Recognition of a charged helical surface by a nanobody

A helical surface that mixes arginines and carboxylates with exposed nonpolar side chains poses a double problem: a partner must cover the nonpolar groups while compensating any charge it takes out of water. Here the target was a DUF2934 domain-containing protein from Bradyrhizobium, possibly a single domain of it, and the binder was a nanobody.

Target: MDRNEDSRELEREIERATRLASGVTDQTTYQRLIQFIEELRQGLRQRLAARRSRDATRARAHELWEQHGRPVGRDLEFWLQAERELRGDEND

Starting nanobody: EVKLVESGGGLVQPGGSLRLSCAASGSTSLLAIMGWYRQTPGKQRDLVADITYSGITNYGDSVKGRFTISRDNTKNTVYLQMNSLKPEDTAVYYCYGETAFGIEYWGQGTQVTVSS

Predicted complex (target, then binder):
């Protein structure tokens, strides 16, 4: 299963829409297409940011787990700690 | 291991509402992330929404403002409230879960059909 395919499909859609916009001469149609492209780009940025945040949380959680001796059954504990650290939190 | 069991799909008219539920069962799993993906024939699964154990949500652009994800950690259950349904929302909806270290689980899928 490839969860990253959603982002790649969105990237392809942005590329297609951008190519269409480059050939449009009607100003009203052009402006609508540019707005549509910007909406797609905003969605892509949000999706990529969410993925990066989760990857960072997982990596930090794994690091904490190793530091505590790789205990069995405490994985979610370390995830939650990592989440607090990375969510812009200044606490330790 | 973890099993995800979905419910709540069905046929609904445009503008209608449905609520999907997905319960996780298994010996040890509190899932760090639970959520929903959907798939139409011939396409890859697309993110609908997901939610972390602490309640941080993420929505696909096409459903933002219409769908609401929530979870009940005491029941290991995630919910998807789908309002203002459109024919474009027609798909098989799959429950998704992920452990803290990235092991993924998927439900069997439930059909949602939005048609007049």
């Amino acid at each position: 299963m490839d969860r990253n395919e959603d982002s790649r499909e969105l990237e392809r859609e942005i590329e297609r829409a951008t190519r269409l916009a480059s050939g449009v001469t009607d100003q009203t149609t052009y402006q609508r297409l540019i707005q549509f492209i910007e909406e797609l780009r905003q969605g892509l940025r949000q999706r990529l940011a969410a993925r990066r945040s989760r990857d960072a949380t997982r990596a930090r959680a794994h690091e904490l787990w190793e530091q505590h001796g790789r205990p069995v059954g405490r994985d979610l504990e370390f995830w939650l700690q990592a989440e607090r650290e990375l969510r812009g939190d200044e606490n330790d | 291991e973890v099993k995800l069991v979905e419910s709540g799909g069905g046929l609904v008219q445009p503008g209608g509402s449905l609520r999907l539920s997905c319960a996780a069962s298994g010996s040890t799993s509190l899932l760090a992330i639970m959520g929903w993906y959907r798939q139409t024939p011939g396409k890859q699964r697309d993110l609908v929404a997901d939610i972390t154990y602490s309640g941080i949500t993420n929505y696909g652009d096409s459903v933002k403002g219409r769908f609401t994800i929530s979870r009940d950690n005491t029941k290991n259950t995630v919910y998807l409230q789908m309002n203002s349904l459109k024919p474009e929302d027609t798909a098989v909806y799959y429950c998704y879960g992920e452990t803290a270290f990235g092991i993924e689980y998927w439900g069997q899928g439930t059909q949602v059909t939005v048609s007049s």

All structures and changes in binding were computed, and none was checked by experiment. Residues are numbered sequentially along each chain, not by an antibody scheme. Each mutant was made from, and compared with, the parent sequence, meaning the best design at that point.

1. Adding I33→Q and A100→W to the binder was predicted to make binding much weaker. Binder I33 in CDR1 had packed against target R54 and W79, and A100 in CDR3 against target D75 and W79. The mutant had no reliable pose, but a polar amide and a bulky indole may have been poor neighbours for that tryptophan.

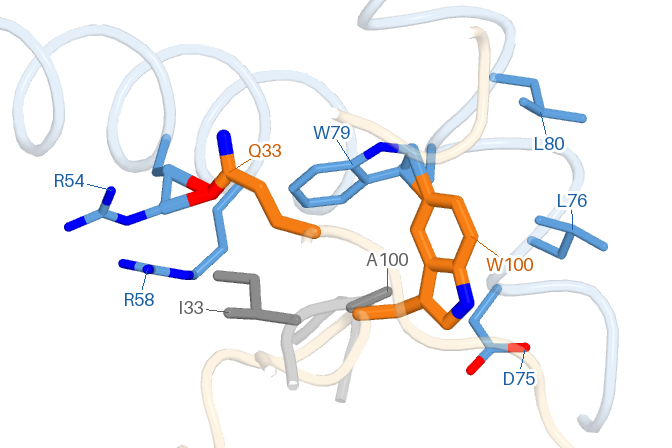
Binder I33→Q and A100→W near target R54, D75 and W79, with old side chains gray, new ones orange and target residues blue. These views use one predicted model apiece and draw its polar contacts as dashes; the text follows the consensus of the predictions, so the two can differ.

2. With D50→E and F101→E, the modelled association deteriorated sharply, and no dependable complex emerged. Binder D50 in CDR2 had formed a salt bridge with target R54, while F101 in CDR3 lay against target A61, H62, W65 and D75. The first mutation lengthened a paired side chain, and the second put charge in place of a packed ring; either could have been costly.

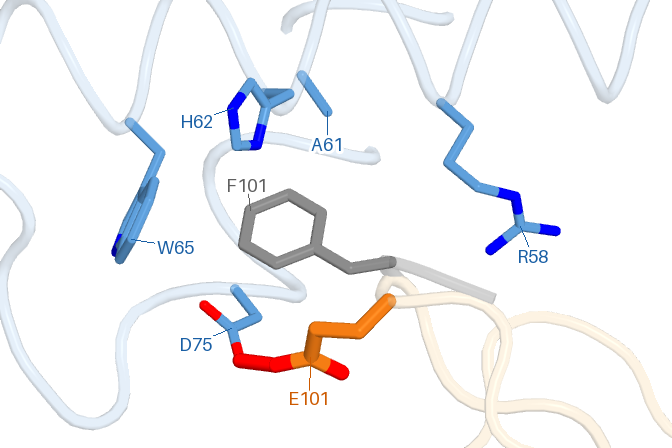
Binder F101→E near target A61, H62, W65 and D75.

3. The S54→D, N58→A variant was predicted to be far less able to bind. In CDR2, binder S54 had hydrogen-bonded to target E83, and N58 had grazed target A50 and R54. The new arrangement was uncertain, but aspartate would presumably have offered E83 a like charge instead of a hydrogen-bond donor.

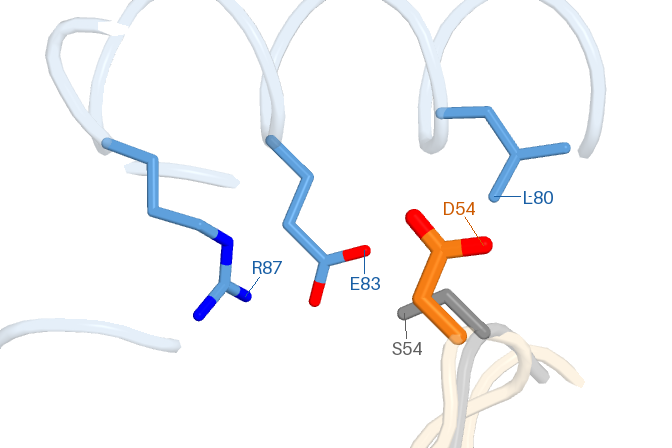
Binder S54→D near target L80, E83 and R87.

4. Introducing F101→I and G102→D was expected to weaken binding. Isoleucine kept binder position 101 nonpolar but lacked the flat ring that had met target H62 and W65. Binder G102 had only brushed target R58, and any side chain there might have restricted the loop. Without a trustworthy pose, both explanations remained conjecture.

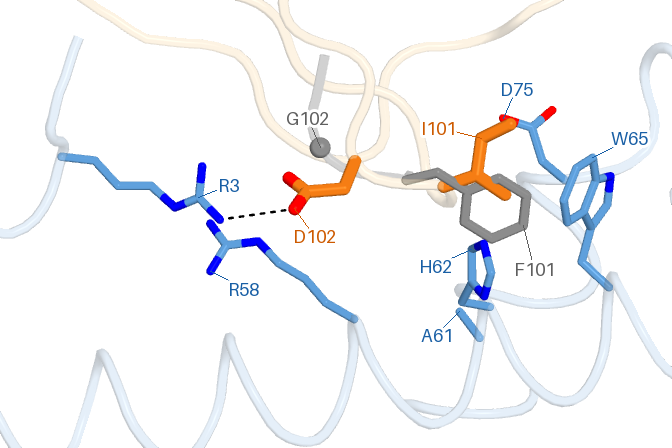
Binder F101→I and G102→D near target R58, H62 and W65.

5. With D50→T and G102→E, predicted association fell steeply, and the binder could not be placed with confidence. Threonine could not reproduce the salt bridge from binder D50 to target R54. A new carboxylate at binder position 102, near target R58, apparently offered no adequate compensation.

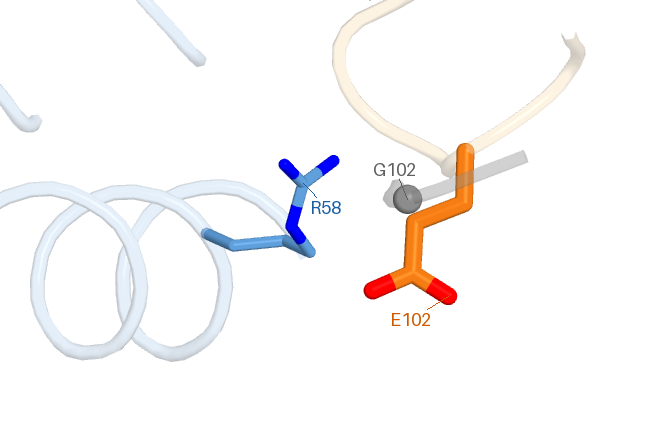
Binder G102→E near target R58.

6. The D50→V, E98→M variant was computed to bind much less well and had no settled pose. Binder E98 in CDR3 had formed salt bridges with target R3 and R58, as D50 had with target R54. The nonpolar replacements probably left these arginines short of partners.

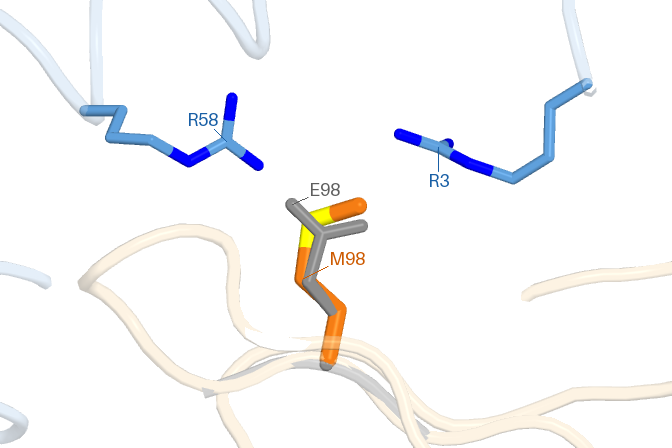
Binder E98→M, laid onto the parent's pose, near target R3 and R58.

7. Adding Y53→L and Y96→D was predicted to loosen binding. Binder Y53 in CDR2 had rested on target L76 and L80, while Y96 in CDR3 had packed against and hydrogen-bonded to target R3. The geometry was unresolved, but the loss of aromatic surface may have outweighed any attraction between aspartate and R3.

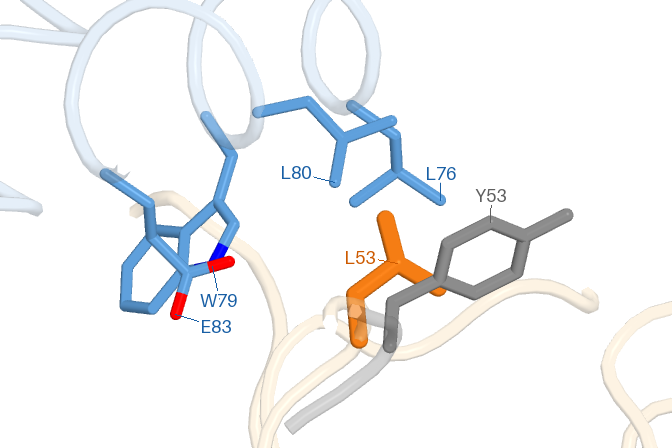
Binder Y53→L near target L76, W79 and L80.

8. With I33→L and T52→A, the modelled association declined. Binder L33 still packed against target R54 and W79. In CDR2, however, binder A52 lost threonine's hydrogen bond to target E83 and made only glancing contact. That was the visible loss, although leucine's different branching could also have mattered.

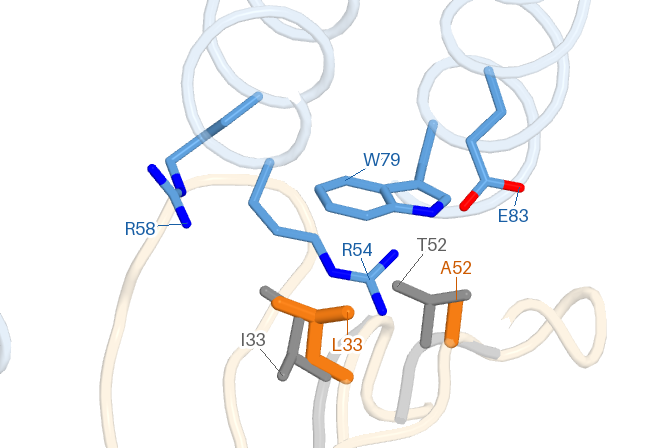
Binder I33→L and T52→A near target R54, W79 and E83.

9. The I33→T, S54→L variant was predicted to be a far poorer binder, with no credible pose. Threonine offered target W79 less nonpolar surface than binder I33 had, and leucine could not replace the hydrogen bond from binder S54 to target E83. Either mismatch might have contributed.

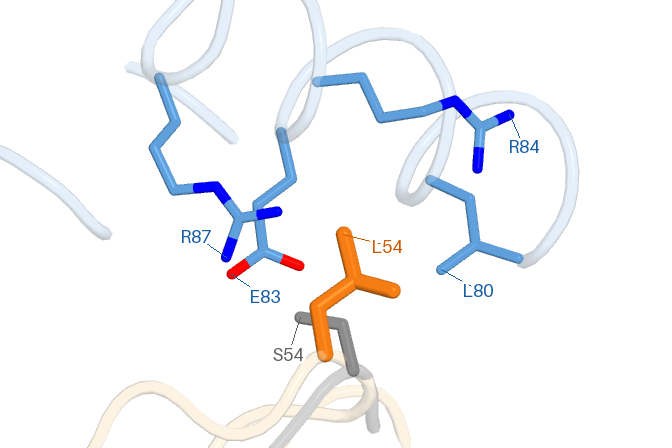
Binder S54→L near target L80, E83 and R87.

10. Introducing Y53→F and A100→V was expected to make binding weaker. Binder F53 stayed on target L76 and L80. Binder V100 kept alanine's contacts and added packing with target L76 and a backbone hydrogen bond to target R58, but neighbouring F101 lost contact with target A61. The larger residue may have displaced the loop, though the missing tyrosine hydroxyl could not be excluded as a cause.

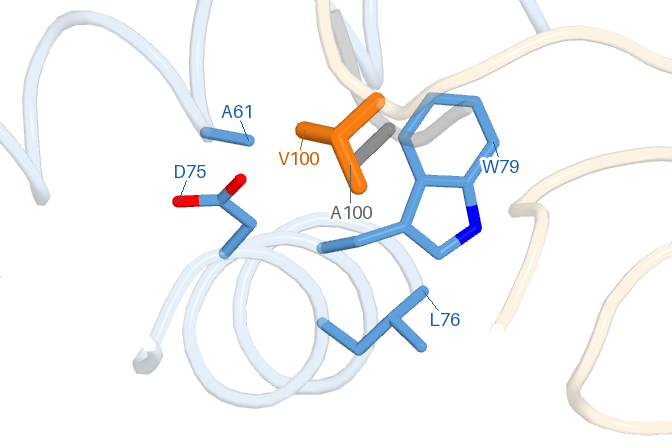
Binder A100→V near target A61, D75, L76 and W79.

11. With L30→F and A32→I, association was predicted to deteriorate. In CDR1, binder L30 had packed on target L76, and A32 on target W79. Both replacements were larger and may have crowded this patch, although the pose was too uncertain to show it.

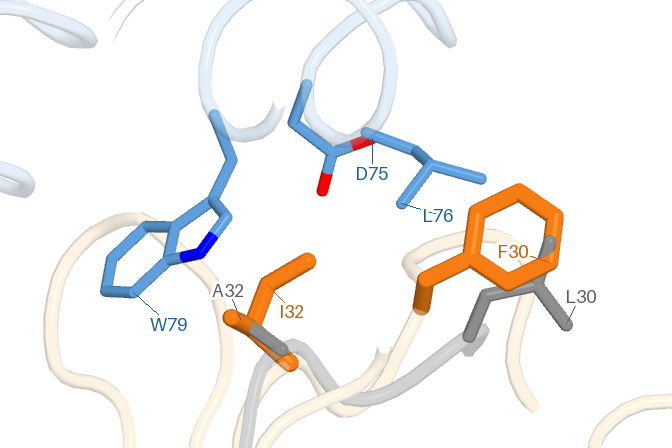
Binder L30→F and A32→I near target D75, L76 and W79.

12. The N58→D, Y96→F variant was predicted to be better able to bind, and it became the parent sequence. Binder D58 packed on target A50, which asparagine had only grazed, and its charge plausibly suited the nearby target R47 and R54. Binder F96 kept the packing on target R3 without the hydrogen bond, suggesting that the hydroxyl was dispensable. The gain could not be assigned to either mutation alone.

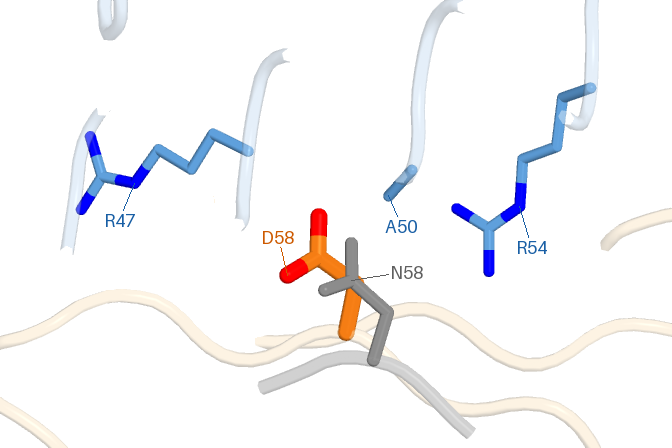
Binder N58→D near target R47, A50 and R54.

13. Adding E98→W and G102→I was computed to weaken binding greatly, leaving no well-defined complex. Tryptophan removed the binder carboxylate that had paired with target R3 and R58, and isoleucine added bulk where glycine had skimmed R58. Lost charge pairing and crowding of CDR3 were both plausible causes.

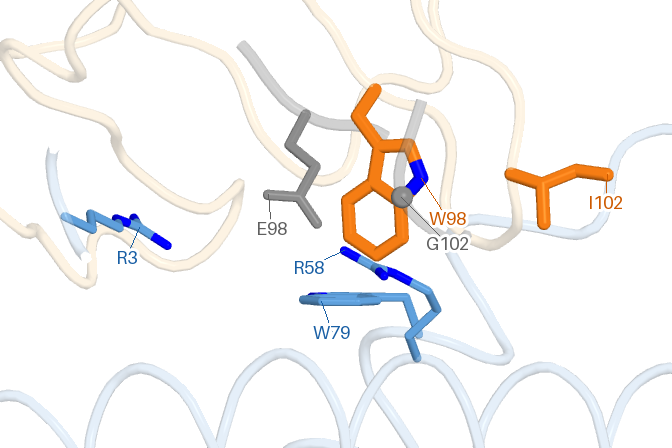
Binder E98→W and G102→I near target R3, R58 and W79.

14. With L30→R and I103→E, the modelled association improved, and both mutations were carried forward. Binder R30 packed on target L76 as leucine had, presumably through its methylene groups. Binder position 103 in CDR3 made no persistent target contact before or after. These contacts did not explain the gain, though longer-range electrostatics might have contributed.

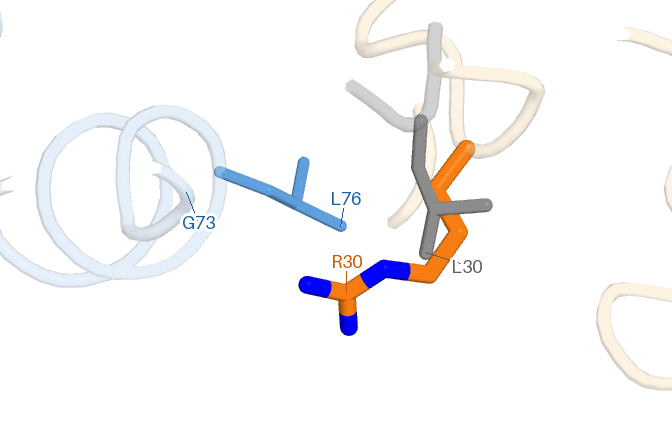
Binder L30→R near target G73 and L76.

15. The D50→S, F96→W variant was expected to bind less well. Binder S50 no longer engaged target R54, and W96 made only marginal contact with target R3. The binder's framework gained contacts with target R3 and N4, but binder Y37, I56 and D58 lost interactions with target M1, R54 and A50, respectively. The interface seemed to have shifted without making up for the missing salt bridge.

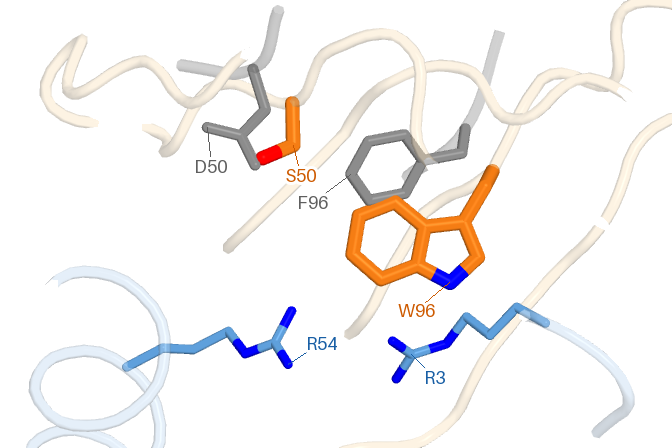
Binder D50→S and F96→W near target R3 and R54.

16. Introducing T52→A and E98→Y was predicted to make binding far weaker, and no convincing pose resulted. In this parent, binder T52 packed on target R54, and E98 still paired with target R3 and R58. Like methionine and tryptophan before it, tyrosine lacked the charge for that pairing, a likely liability alongside the shortened residue 52.

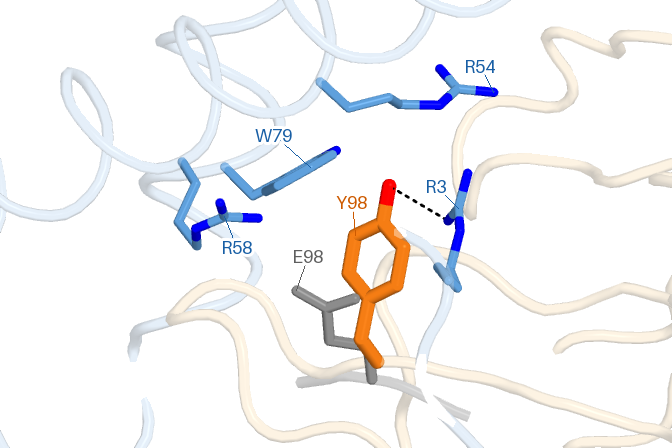
Binder E98→Y near target R3, R54 and R58.

17. With Y53→W and I56→N, predicted association strengthened, and this mutant became the parent sequence. Binder W53 kept the contacts with target L76 and L80, perhaps covering them more fully with its larger ring. Binder N56 in CDR2 retained isoleucine's backbone hydrogen bond to target R54, and binder Y59 gained one to target R47. The share of each mutation remained unknown.

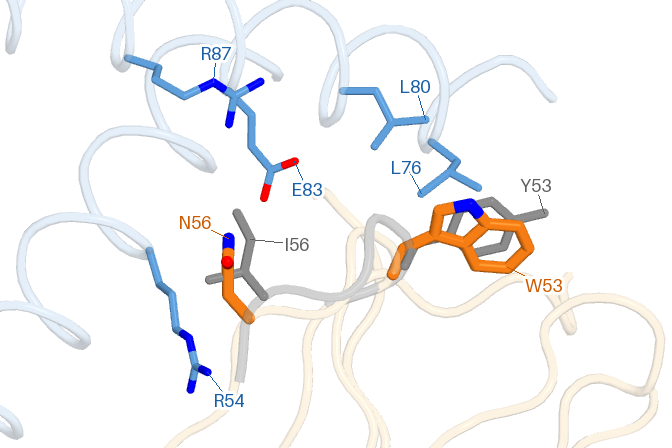
Binder Y53→W and I56→N near target R54, L76 and L80.

18. The S54→R, N56→R variant was computed to be less able to bind. The arginine at binder position 54 packed on target L80 but lost serine's hydrogen bond to target E83 and lay near target R87, which binder R56 also grazed. The backbone hydrogen bonds to target R54 and R47 disappeared, as did the contact of binder Y37 with target M1. Repulsion from R87 may have pushed CDR2 out of place.

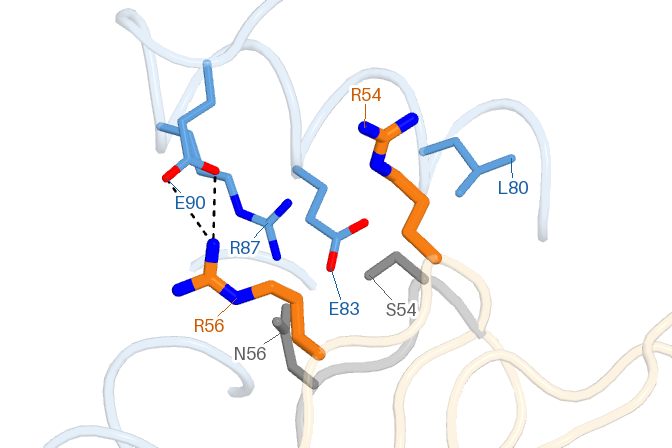
Binder S54→R and N56→R near target L80, E83 and R87.

19. Adding T52→N and T57→L was predicted to weaken binding severely. Binder N52 hydrogen-bonded to target E83, which threonine had only brushed in this parent, while L57 lost a slight contact with target R54. Binder N56 lost its backbone hydrogen bond to that arginine, and binder D58 and Y37 left target A50 and M1. The new bond apparently could not offset a wider disturbance around CDR2.

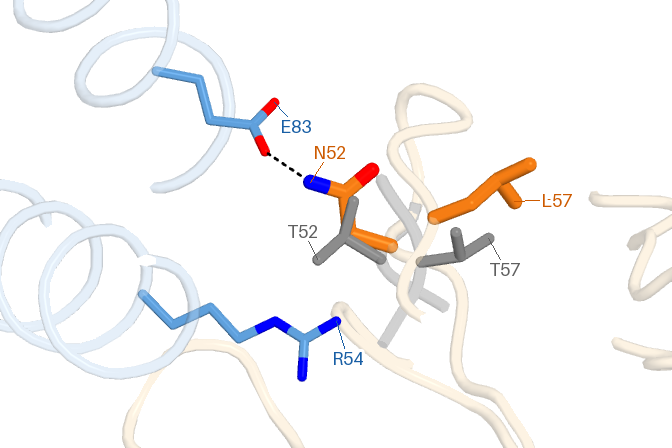
Binder T52→N and T57→L near target R54 and E83.

The best design was mutant 17, which carried L30→R, Y53→W, I56→N, N58→D, Y96→F and I103→E.

Final nanobody: EVKLVESGGGLVQPGGSLRLSCAASGSTSRLAIMGWYRQTPGKQRDLVADITWSGNTDYGDSVKGRFTISRDNTKNTVYLQMNSLKPEDTAVYYCFGETAFGEEYWGQGTQVTVSS

It was predicted to bind far better than the starting nanobody, with moderate confidence in the interface. Its model also showed salt bridges from binder R30 to target E77 and from binder D58 and D61 to target R47, offering a possible rationale for the charges introduced at positions 30 and 58.

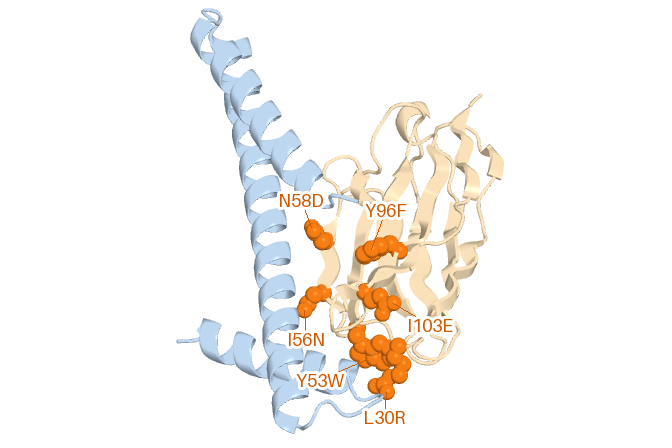
The final complex, with the target pale blue, the binder pale orange and side chains that differ from the start as orange spheres.

Because mutations came in pairs, the preferences of single positions were inferred. The predictions favored binder carboxylates facing the target's arginines: D50 for R54, E98 for R3 and R58, E104 for R3, and D58 and D61 for R47. They also favored aromatic rings, with binder F101 against target H62 and W65, W53 against target L76 and L80, and F96 against target R3. Around target W79, they favored small binder residues, A32 and A100, beside the nonpolar I33. Binder S54 supplied a compact donor to target E83, and R30 combined packing on target L76 with a charge complementary to E77.

The predictions argued against replacing binder D50, E98, F101 or G102, enlarging A32 or A100, or placing arginines near target R87. Every mutant that altered binder T52 or S54 also fared worse. Overall, they favored keeping the existing charge pairs and close packing over gaining a contact at the expense of its neighbours.